# Editing a nanobody against a Nocardia carrier domain protein

The target, a carrier domain-containing protein from Nocardia arthritidis: MVLMNTENVSAESIADNLEARVRRIGQIDANEIEFNRSVHLFEMGYLDSMGAVRLIEFIEGTYCLKLSEEQLNDSTFRSINGMARIVANILSQRNVA

The starting nanobody: QVQLQESGGGLVQAGGSLRLSCTASGRTSSSWLNGWFRQAPGKEREFVATVLGALGITDYADSVKGRFTISRDNAKNTVYLQMNSLKPEDTAVYYCAALPPGRFLGGGQYVYWGQGTQVTVSS

Predicted starting complex, target first:
């Protein structure tokens, strides 16, 4: 059994993964000028509710974690960078305890 | 195991309002994706609205934006569709649907469906 090694996972590498997946889910053109890692994905219309579910499932599967309702309600869990920070924080806490 | 029960359908004059309810029997949460769909006779089922309560996200079909509002009451385990300014074109059987977290198989198909409730809008 091979477990994911979370000690090598940075917020930047998480953001890389999230951007690639968000672009695929939302069918976002490489030339989309308003899209970046800081935009509100849902208010800007890049992902809808089903897209959000797909992204959450991707995050939980990729990093072997569960997002709590508190984390989902966090106002920063709306952009790639905000999501990456929340995920990175979860992963760093797994290794401290 | 979850079962969905719609209520609130009926006959209404054009310009009127109806509120549909969808109550779940069993465990659900704000992390579930809830949706409303409709199907007119001889037509394919079409998306109406969704809500993902945990993120506060709602989505609407263009044909209903500004007229319909989806919401969720977590305490009552119930999803609502408030339908205002109804048009004859809104006549259909309305179905509620739910997708629990972790069950997104086959490209985003909803897992649980209600039996449907008829909405008829007369001119």
């Amino acid at each position: 059994m091979v477990l994911m090694n979370t000690e090598n996972v940075s917020a930047e590498s998480i953001a890389d993964n999230l951007e690639a997946r968000v672009r695929r889910i939302g069918q976002i053109d490489a030339n989309e000028i308003e899209f970046n890692r800081s935009v509100h994905l849902f208010e800007m219309g890049y992902l809808d509710s089903m897209g959000a579910v797909r992204l959450i499932e991707f995050i939980e599967g990729t990093y072997c974690l569960k997002l709590s309702e508190e984390q989902l309600n966090d106002s920063t869990f709306r952009s790639i960078n905000g999501m990456a920070r929340i995920v990175a924080n979860i992963l760093s806490q797994r290794n401290v305890a | 195991q979850v079962q969905l029960q719609e209520s609130g359908g009926g006959l209404v004059q054009a310009g009127g309002s109806l509120r549909l309810s969808c109550t779940a029997s069993g465990r659900t949460s704000s992390s579930w994706l809830n949706g409303w769909f409709r199907q007119a006779p001889g037509k394919e089922r079409e998306f109406v609205a969704t809500v993902l309560g945990a993120l506060g996200i709602t989505d609407y079909a263009d044909s209903v934006k500004g007229r319909f509002t989806i919401s969720r009451d977590n305490a009552k385990n119930t999803v609502y569709l408030q339908m205002n300014s109804l048009k004859p074109e809104d006549t259909a059987v309305y179905y509620c649907a739910a997708l629990p977290p972790g069950r997104f198989l086959g490209g985003g198909q909803y897992v649980y469906w209600g039996q449907g409730t008829q909405v008829t809008v007369s001119s």

The site is largely helical. On the target, Phe42, Leu72 and Phe77 form a hydrophobic patch beside Arg78, while Asp48 and Ser49 lead into a helix bearing Met50, Val53 and Glu57. The nanobody's CDR2 loop covers the patch and Ser49, CDR3 lies along the helix, and CDR1 reaches both the helix and the target's Glu69. Both chains are numbered sequentially, with no antibody numbering scheme.

All structures and binding changes here are computed, and none has been checked by measurement. Each step edits the best nanobody so far, called the parent, and is compared with it.

Step 1. Leu52→Trp/Gly102→Ile changes a CDR2 leucine resting on target Val53 and a CDR3 glycine whose backbone hydrogen-bonds to target Glu57. The pair is predicted to be severely damaging and is dropped. No reliable binding pose emerges. Both edits add bulk close to the target helix, so crowding is plausible, though either could be responsible.

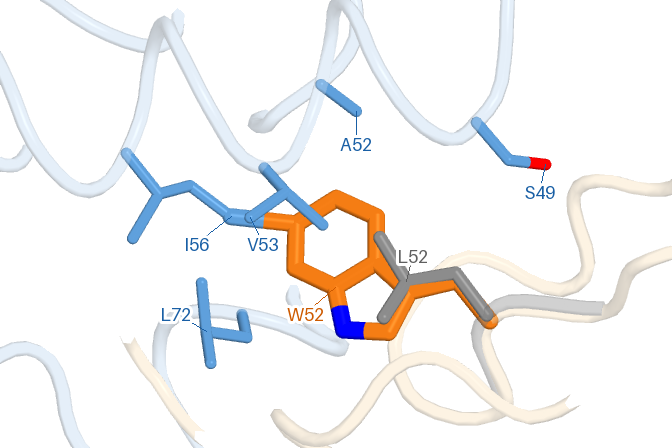
Leu52→Trp near target Ala52, Val53 and Ile56, with the old side chain gray, the new one orange and target residues blue. Here and below, any dashes link polar atoms that lie close in one sampled model; the text counts only contacts that most of the models share.

Step 2. Next comes Leu33→Ser/Ile57→Gln/Gly102→Leu. In CDR1, Leu33 lies against target Ser49, Met50 and Val53; Ile57 in CDR2 contacts target Phe42 and Ser49; and Gly102 bonds to target Glu57. Predicted binding falls sharply, so the parent stays. The model cannot place this variant with confidence. Making two hydrophobic contacts polar could explain that, as could another large residue at 102.

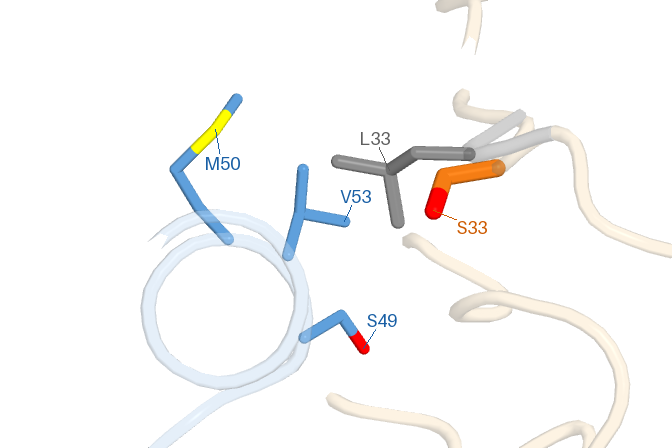
Leu33→Ser beside target Ser49, Met50 and Val53, with the variant laid onto the parent's pose.

Step 3. Ser29→Asp alters a CDR1 residue that only grazes target Glu69. The edit is predicted to be advantageous and joins the parent. Asp29 packs against Glu69 despite their like charges, which should repel. Elsewhere, the nanobody's Ala54 gains a backbone hydrogen bond to target Arg78, while its Leu52 eases off target Val53. A small shift in pose may be the benefit, since the local chemistry does not explain it.

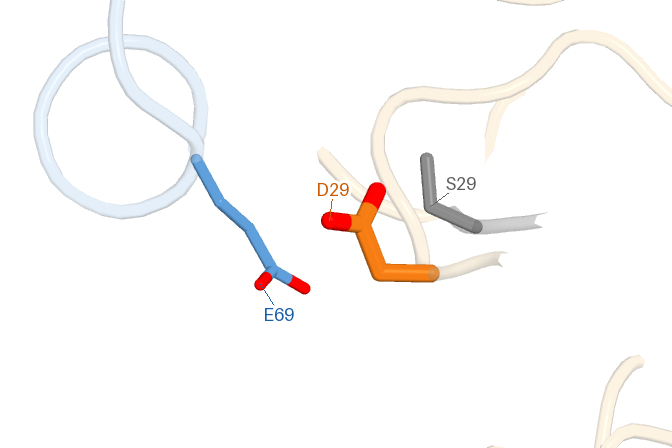
Ser29→Asp next to target Glu69.

Step 4. Gly53→Ala/Pro101→Val/Gly102→Ser edits three lightly engaged positions. Gly53 in CDR2 brushes target Asn73, while in CDR3 Pro101 brushes target Lys66 and Gly102 now only skims target Glu57 and Glu60. Together they are predicted to boost binding, and all are carried forward. Val101 settles on target Ile56, Ser102 lightly touches target Glu60 and Lys66, and Ala53 has no lasting contact. The nanobody's Phe104 comes away from target Met50, Val53 and Arg54. The new hydrophobic contact at 101 is a reasonable explanation, but no edit is isolated.

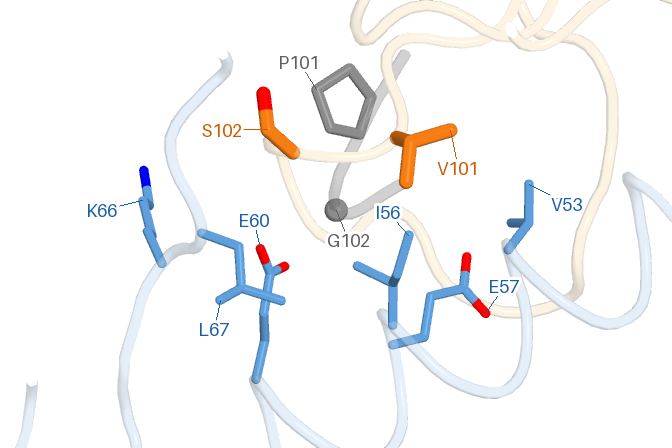
Pro101→Val/Gly102→Ser among target Val53, Ile56, Glu57, Glu60 and Lys66.

Step 5. In Ala54→Met/Gly108→Arg, the CDR2 alanine sits on target Leu72 and bonds through its backbone to target Arg78, while the CDR3 glycine just reaches target Met50. The combination is predicted to diminish binding greatly and is discarded. There is no trustworthy pose to inspect. Methionine may be too long for an alanine's space, though the arginine could also be at fault.

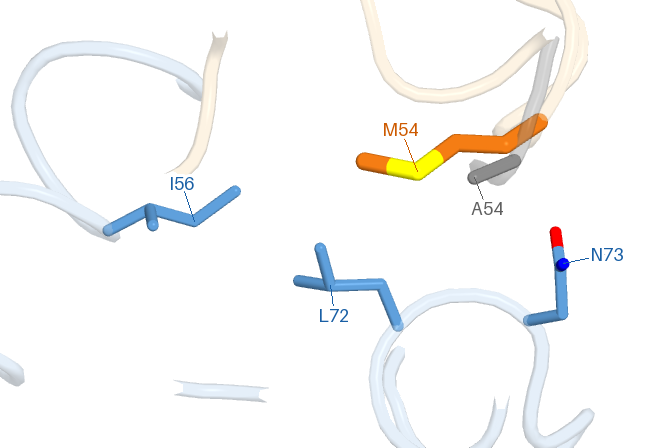
Ala54→Met near target Ile56, Leu72 and Asn73.

Step 6. Both edits in Leu55→Phe/Asp59→Glu fall in CDR2. Leu55 contacts target Phe42, Leu72 and Phe77 and makes a backbone hydrogen bond to target Arg78; Asp59 sits by target Asp48 and hydrogen-bonds to the side chain and backbone of target Ser49. The prediction is that this is damaging, and the parent stands. Phe55 reaches further, to target Ala52 and Ile56, but loses the backbone bond, while Glu59 keeps the Ser49 bonds. The nanobody's Ser30 also loses its bonds to target Glu69. The larger side chains may push the nanobody out of register.

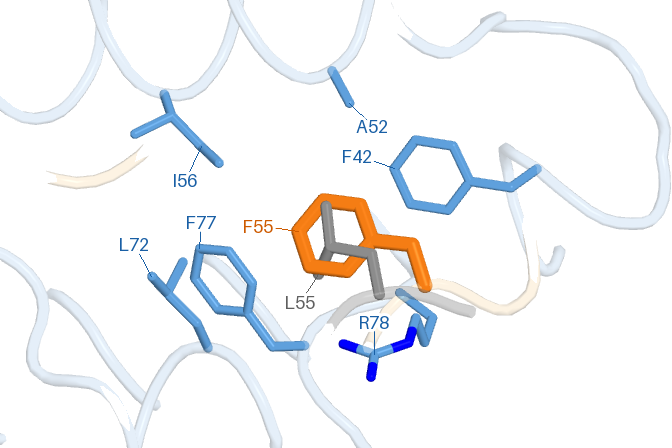
Leu55→Phe among target Phe42, Ala52, Ile56, Leu72, Phe77 and Arg78.

Step 7. Phe104→His replaces a CDR3 ring that by now has only a faint contact with target Glu57. It is predicted to be tolerated, with no clear gain, and is not adopted. His104 lies against target Glu57 and Glu60 and hydrogen-bonds to the latter. A polar ring suits these acidic neighbors, but an exposed bond may do little more than replace one to water.

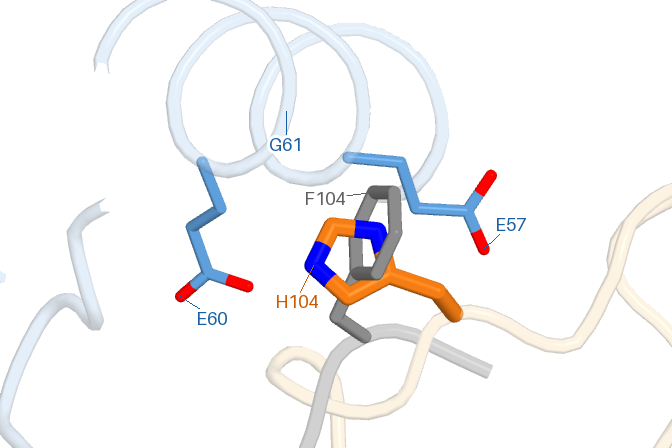
Phe104→His near target Glu57, Glu60 and Gly61.

Step 8. Leu52→Val/Ala54→Gly/Leu55→Ser shrinks three CDR2 side chains. Leu52 grazes target Ser49 and Ala52, Ala54 rests on target Leu72, and Leu55 covers the hydrophobic patch, with the last two backbones bonded to target Arg78. This is predicted to be highly damaging and goes no further. No convincing pose forms. The loop probably loses too much nonpolar surface, although the blame cannot be divided among the edits.

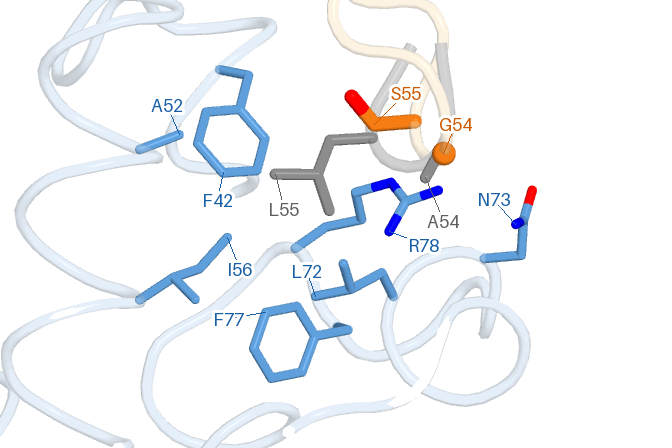
Leu55→Ser/Ala54→Gly near target Phe42, Leu72, Phe77 and Arg78, with the variant laid onto the parent's pose.

Step 9. Leu99→Arg/Gln109→Glu changes two CDR3 residues, a leucine in slight contact with target Val53 and a glutamine with no regular partner. The pair is predicted to boost binding and becomes part of the parent. Arg99 forms a salt bridge with target Glu57, and Glu109 brushes target Met50. The nanobody's Val101 and Ser102 also engage Glu57, and its Arg103 meets target Gly61. Charge pairing or a better-seated loop could account for the gain, but the edits arrive together.

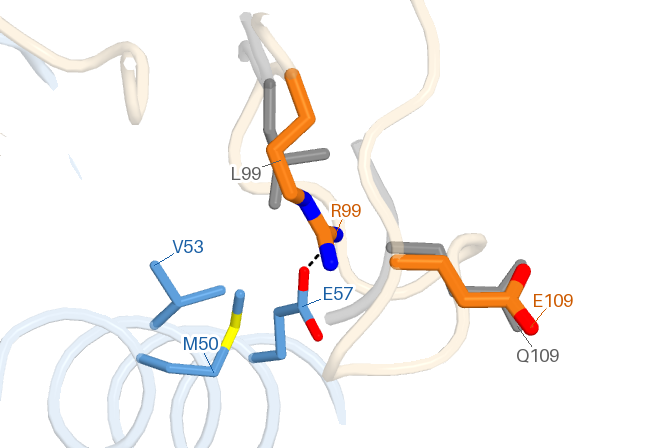
Leu99→Arg/Gln109→Glu near target Met50, Val53 and Glu57.

Step 10. With Ile57→Tyr/Leu105→Tyr/Tyr110→Asn, the outgoing residues are Ile57 on target Phe42 and Ser49, Leu105 at the fringe of target Glu57, and Tyr110 on target Met50. A large loss of binding is predicted, leaving the parent unchanged. Tyr57 keeps its neighbors and adds target Asp48, Tyr105 skims target Lys66, and Asn110 makes no stable contact. The ring at 57 may fit poorly beside Asp48 and Ser49, but the contacts single out no cause.

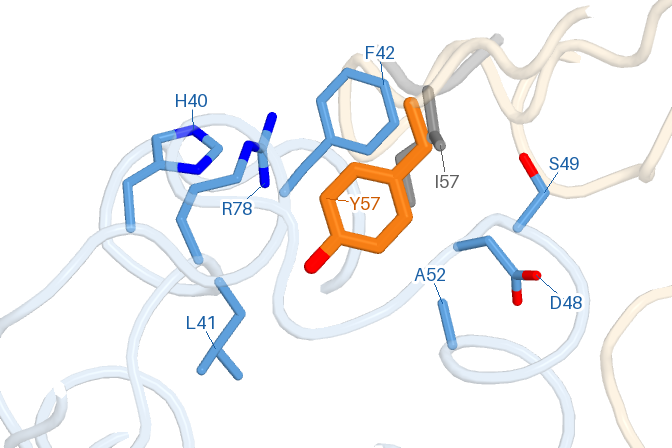
Ile57→Tyr near target Phe42, Asp48, Ser49 and Arg78.

Step 11. Leu55→Ile moves the branch point of the side chain that contacts target Phe42, Leu72, Phe77 and Arg78. The swap is predicted to be tolerated without improving matters, so leucine stays. Ile55 retains those contacts and its backbone bond to Arg78, though neighboring Ala54 loses its own. The patch seems to accept either aliphatic residue of this size.

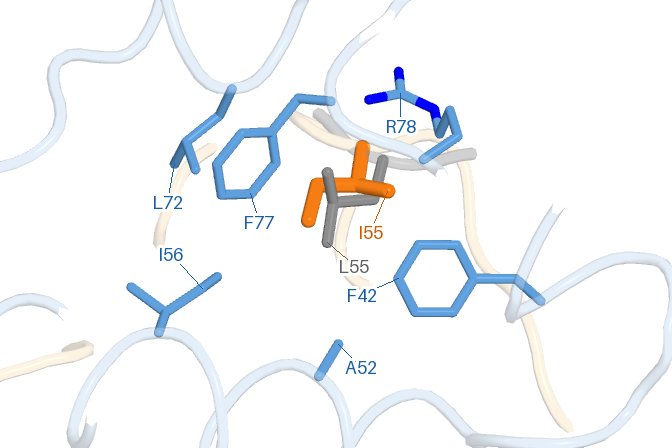
Leu55→Ile among target Phe42, Leu72, Phe77 and Arg78.

Step 12. Asp59→Arg reverses the charge of the residue that lies beside target Asp48 and hydrogen-bonds to target Ser49. This single edit is predicted to diminish binding drastically and is rejected. Arg59 does form a salt bridge with Asp48, but the Ser49 bonds disappear. A carboxylate can accept hydrogen bonds from the serine's hydroxyl and backbone NH, whereas arginine's side chain is a donor. Those bonds apparently matter more than pairing the charges.

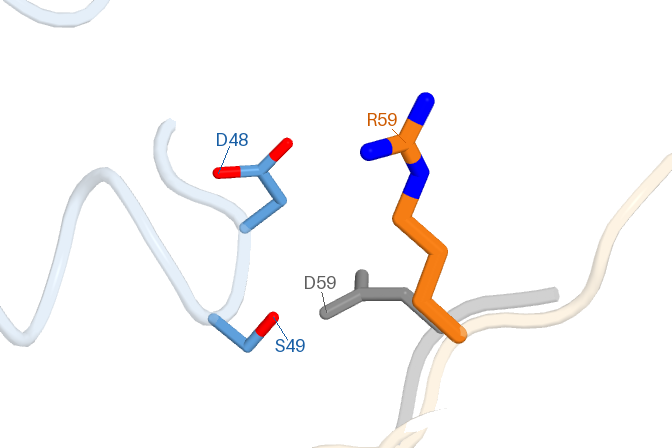
Asp59→Arg beside target Asp48 and Ser49.

Step 13. Leu52→Ile/Tyr110→Lys replaces a leucine loosely touching target Ser49, Ala52 and Val53 and the tyrosine lying on target Met50. Predicted binding is about unchanged, and neither edit is kept. Ile52 packs against target Ser49, while Lys110 finds no steady partner. The tyrosine's contact with Met50 looks dispensable, unless the isoleucine compensates for it.

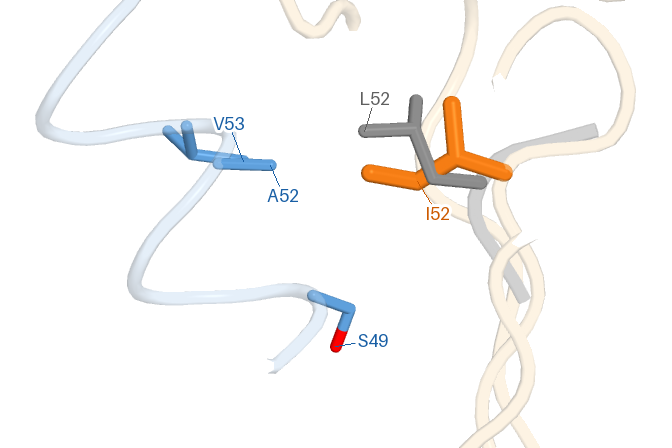
Leu52→Ile near target Ser49, Ala52 and Val53.

Step 14. Arg99→Gln puts a neutral side chain in place of the one salt-bridged to target Glu57. It is predicted to be tolerated, making little difference, and the parent keeps arginine. Gln99 has no persistent contact with the target. The salt bridge therefore seems inessential, and is unlikely to be the whole explanation for step 9.

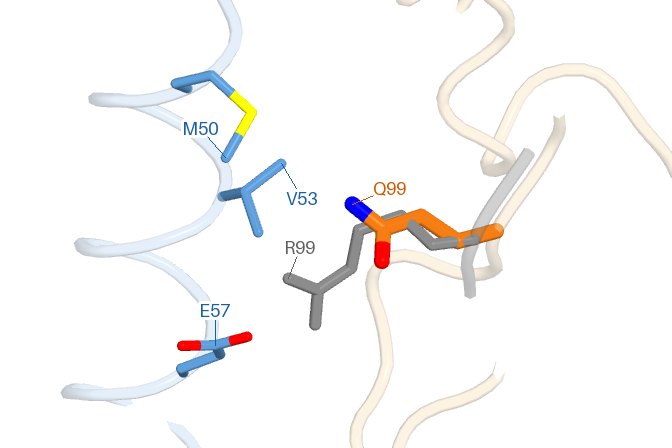
Arg99→Gln near target Met50, Val53 and Glu57.

Step 15. Pro100→Tyr changes a CDR3 proline that scarcely meets target Glu57. The edit is predicted to be damaging and is set aside. Tyr100 packs against target Lys66 and hydrogen-bonds to it, while the nanobody's Val101 loses its backbone bond to that lysine. The same bond is lost harmlessly in steps 13 and 14, so the contacts leave the result unexplained. Proline's rigidity may help shape the loop.

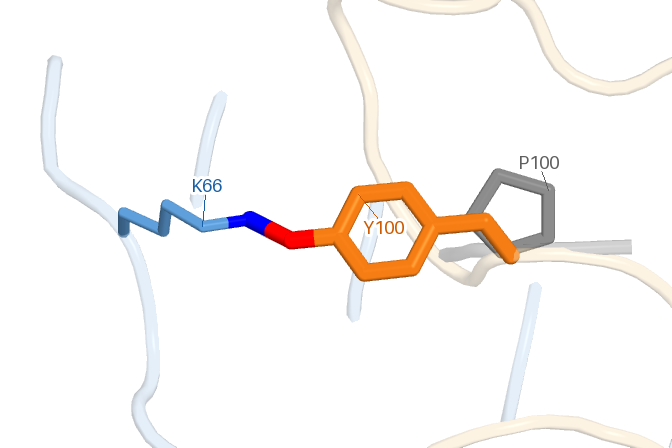
Pro100→Tyr next to target Lys66.

Step 16. Asp29→Asn/Asp59→Tyr/Gly108→Tyr spans all three loops. Asp29 lies against target Glu69, Asp59 bonds to target Ser49, and Gly108 grazes target Met50 and Arg54. The set is predicted to diminish binding steeply, and the parent holds. Asn29 gains a hydrogen bond to Glu69 and Tyr108 has no settled contact, while Tyr59 rests on target Asp48 without the Ser49 bonds. That loss echoes step 12 and is the leading suspect, though the other edits may contribute.

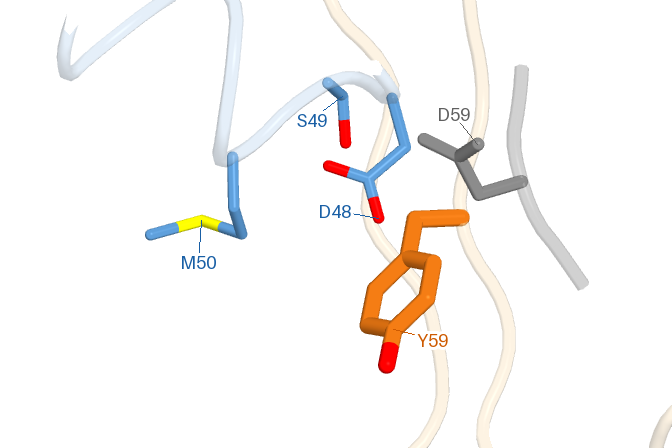
Asp59→Tyr near target Asp48, Ser49 and Met50.

Step 17. Leu52→Ile/Ala54→Tyr edits the leucine loosely touching target Ser49, Ala52 and Val53, along with the alanine that meets target Leu72 and Arg78. The outcome is predicted to be very damaging, so both are dropped. Ile52 contacts target Ala52 and Val53. Tyr54 spreads over target Glu69 and Leu72 but lacks the backbone bond to Arg78, and the nanobody's Asp29 loses touch with Glu69. Since Ile52 is tolerated in step 13, the likelier problem is the large ring displacing CDR1.

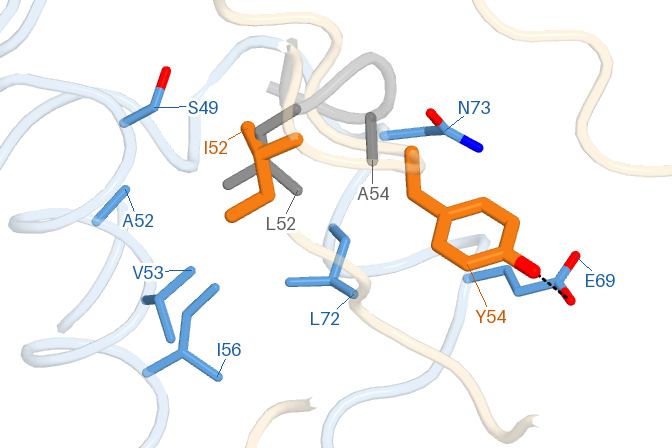
Ala54→Tyr/Leu52→Ile near target Ala52, Val53, Glu69 and Leu72.

Step 18. In Ser30→Thr/Gly107→Pro, the CDR1 serine hydrogen-bonds to target Glu69 through side chain and backbone, and the CDR3 glycine skims target Arg54 and Glu57. The pair is predicted to be tolerated, about level with the parent, and is not retained. Thr30 preserves the bonds and adds one to target Asn73, presumably because it keeps a hydroxyl. Pro107 makes no steady contact, and the nanobody's Arg103 leaves target Glu60, Gly61 and Cys64, so gains and losses may cancel.

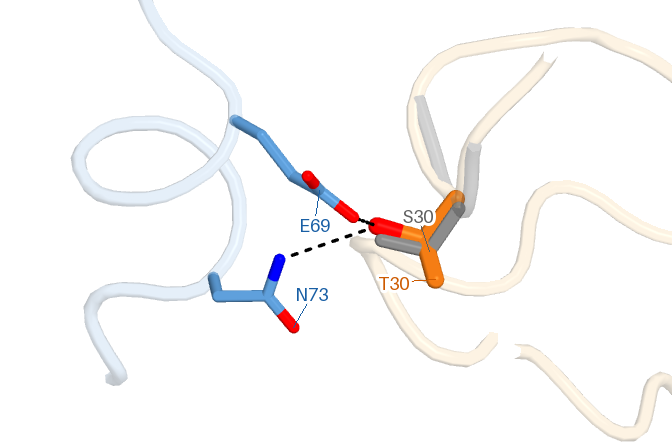
Ser30→Thr beside target Glu69 and Asn73.

Step 19. Ser30→Thr/Leu52→Ile/Gly107→Glu revisits the serine bonded to target Glu69, the leucine near target Ser49, Ala52 and Val53, and the glycine near target Arg54 and Glu57. No clear change in binding is predicted, and the parent remains. Thr30 again bonds to Glu69 and target Asn73, Ile52 packs against Ser49, and Glu107 has no lasting partner. Two conservative swaps and a change at the rim appear to leave the main interactions in place.

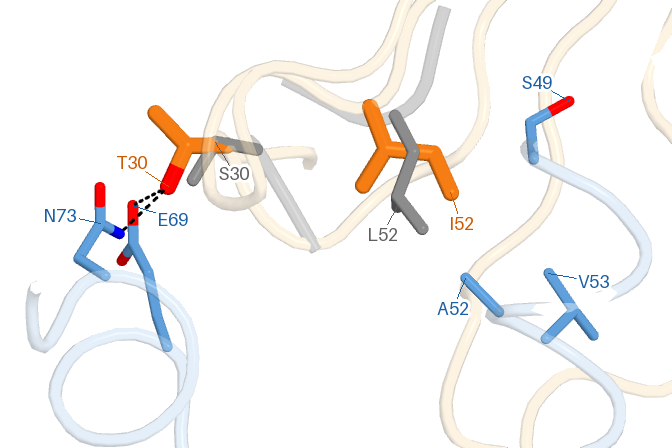
Ser30→Thr/Leu52→Ile near target Ser49, Ala52, Val53, Glu69 and Asn73.

The best design overall is the parent from step 9, carrying Ser29→Asp/Gly53→Ala/Leu99→Arg/Pro101→Val/Gly102→Ser/Gln109→Glu. It is predicted to bind far better than the starting nanobody, with a confidently modelled interface.

Its sequence: QVQLQESGGGLVQAGGSLRLSCTASGRTDSSWLNGWFRQAPGKEREFVATVLAALGITDYADSVKGRFTISRDNAKNTVYLQMNSLKPEDTAVYYCAARPVSRFLGGGEYVYWGQGTQVTVSS

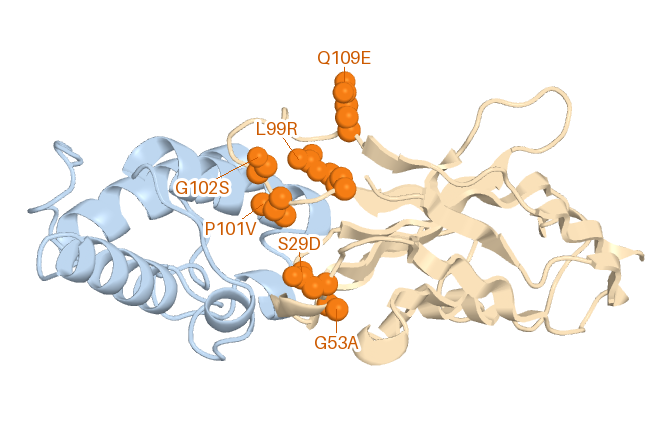
The final complex, with the target pale blue, the nanobody pale orange and side chains that differ from the start as orange spheres.

So what does this target want? The predictions favor keeping CDR2's fit. The clearest preference is for a carboxylate at nanobody position 59 that bonds to target Ser49, even with target Asp48 close by. Position 55 suits leucine or isoleucine against target Phe42, Leu72 and Phe77, with its backbone bonded to target Arg78. Alanine at 54, leucine or isoleucine at 52, and isoleucine at 57 complete the favored pattern, though the evidence for these comes from combined edits.

In CDR1, the predictions favor aspartate at 29 and a small hydroxyl residue at 30 beside target Glu69, while Leu33 supplies a hydrophobic contact with target Met50 and Val53. In CDR3 they favor proline at 100, and the best design pairs Val101 on target Val53 and Ile56 with a small serine at 102. Positions 99, 104, 107 and 110 appear more forgiving.

The changes to avoid, by these predictions, are bulky residues at 54 or 102, tryptophan at 52, stripping CDR2 of its hydrophobic side chains, and giving up the bonds to target Ser49. A new salt bridge or hydrogen bond is not enough in itself, as Arg59 and Tyr100 each make one and are still predicted to diminish binding.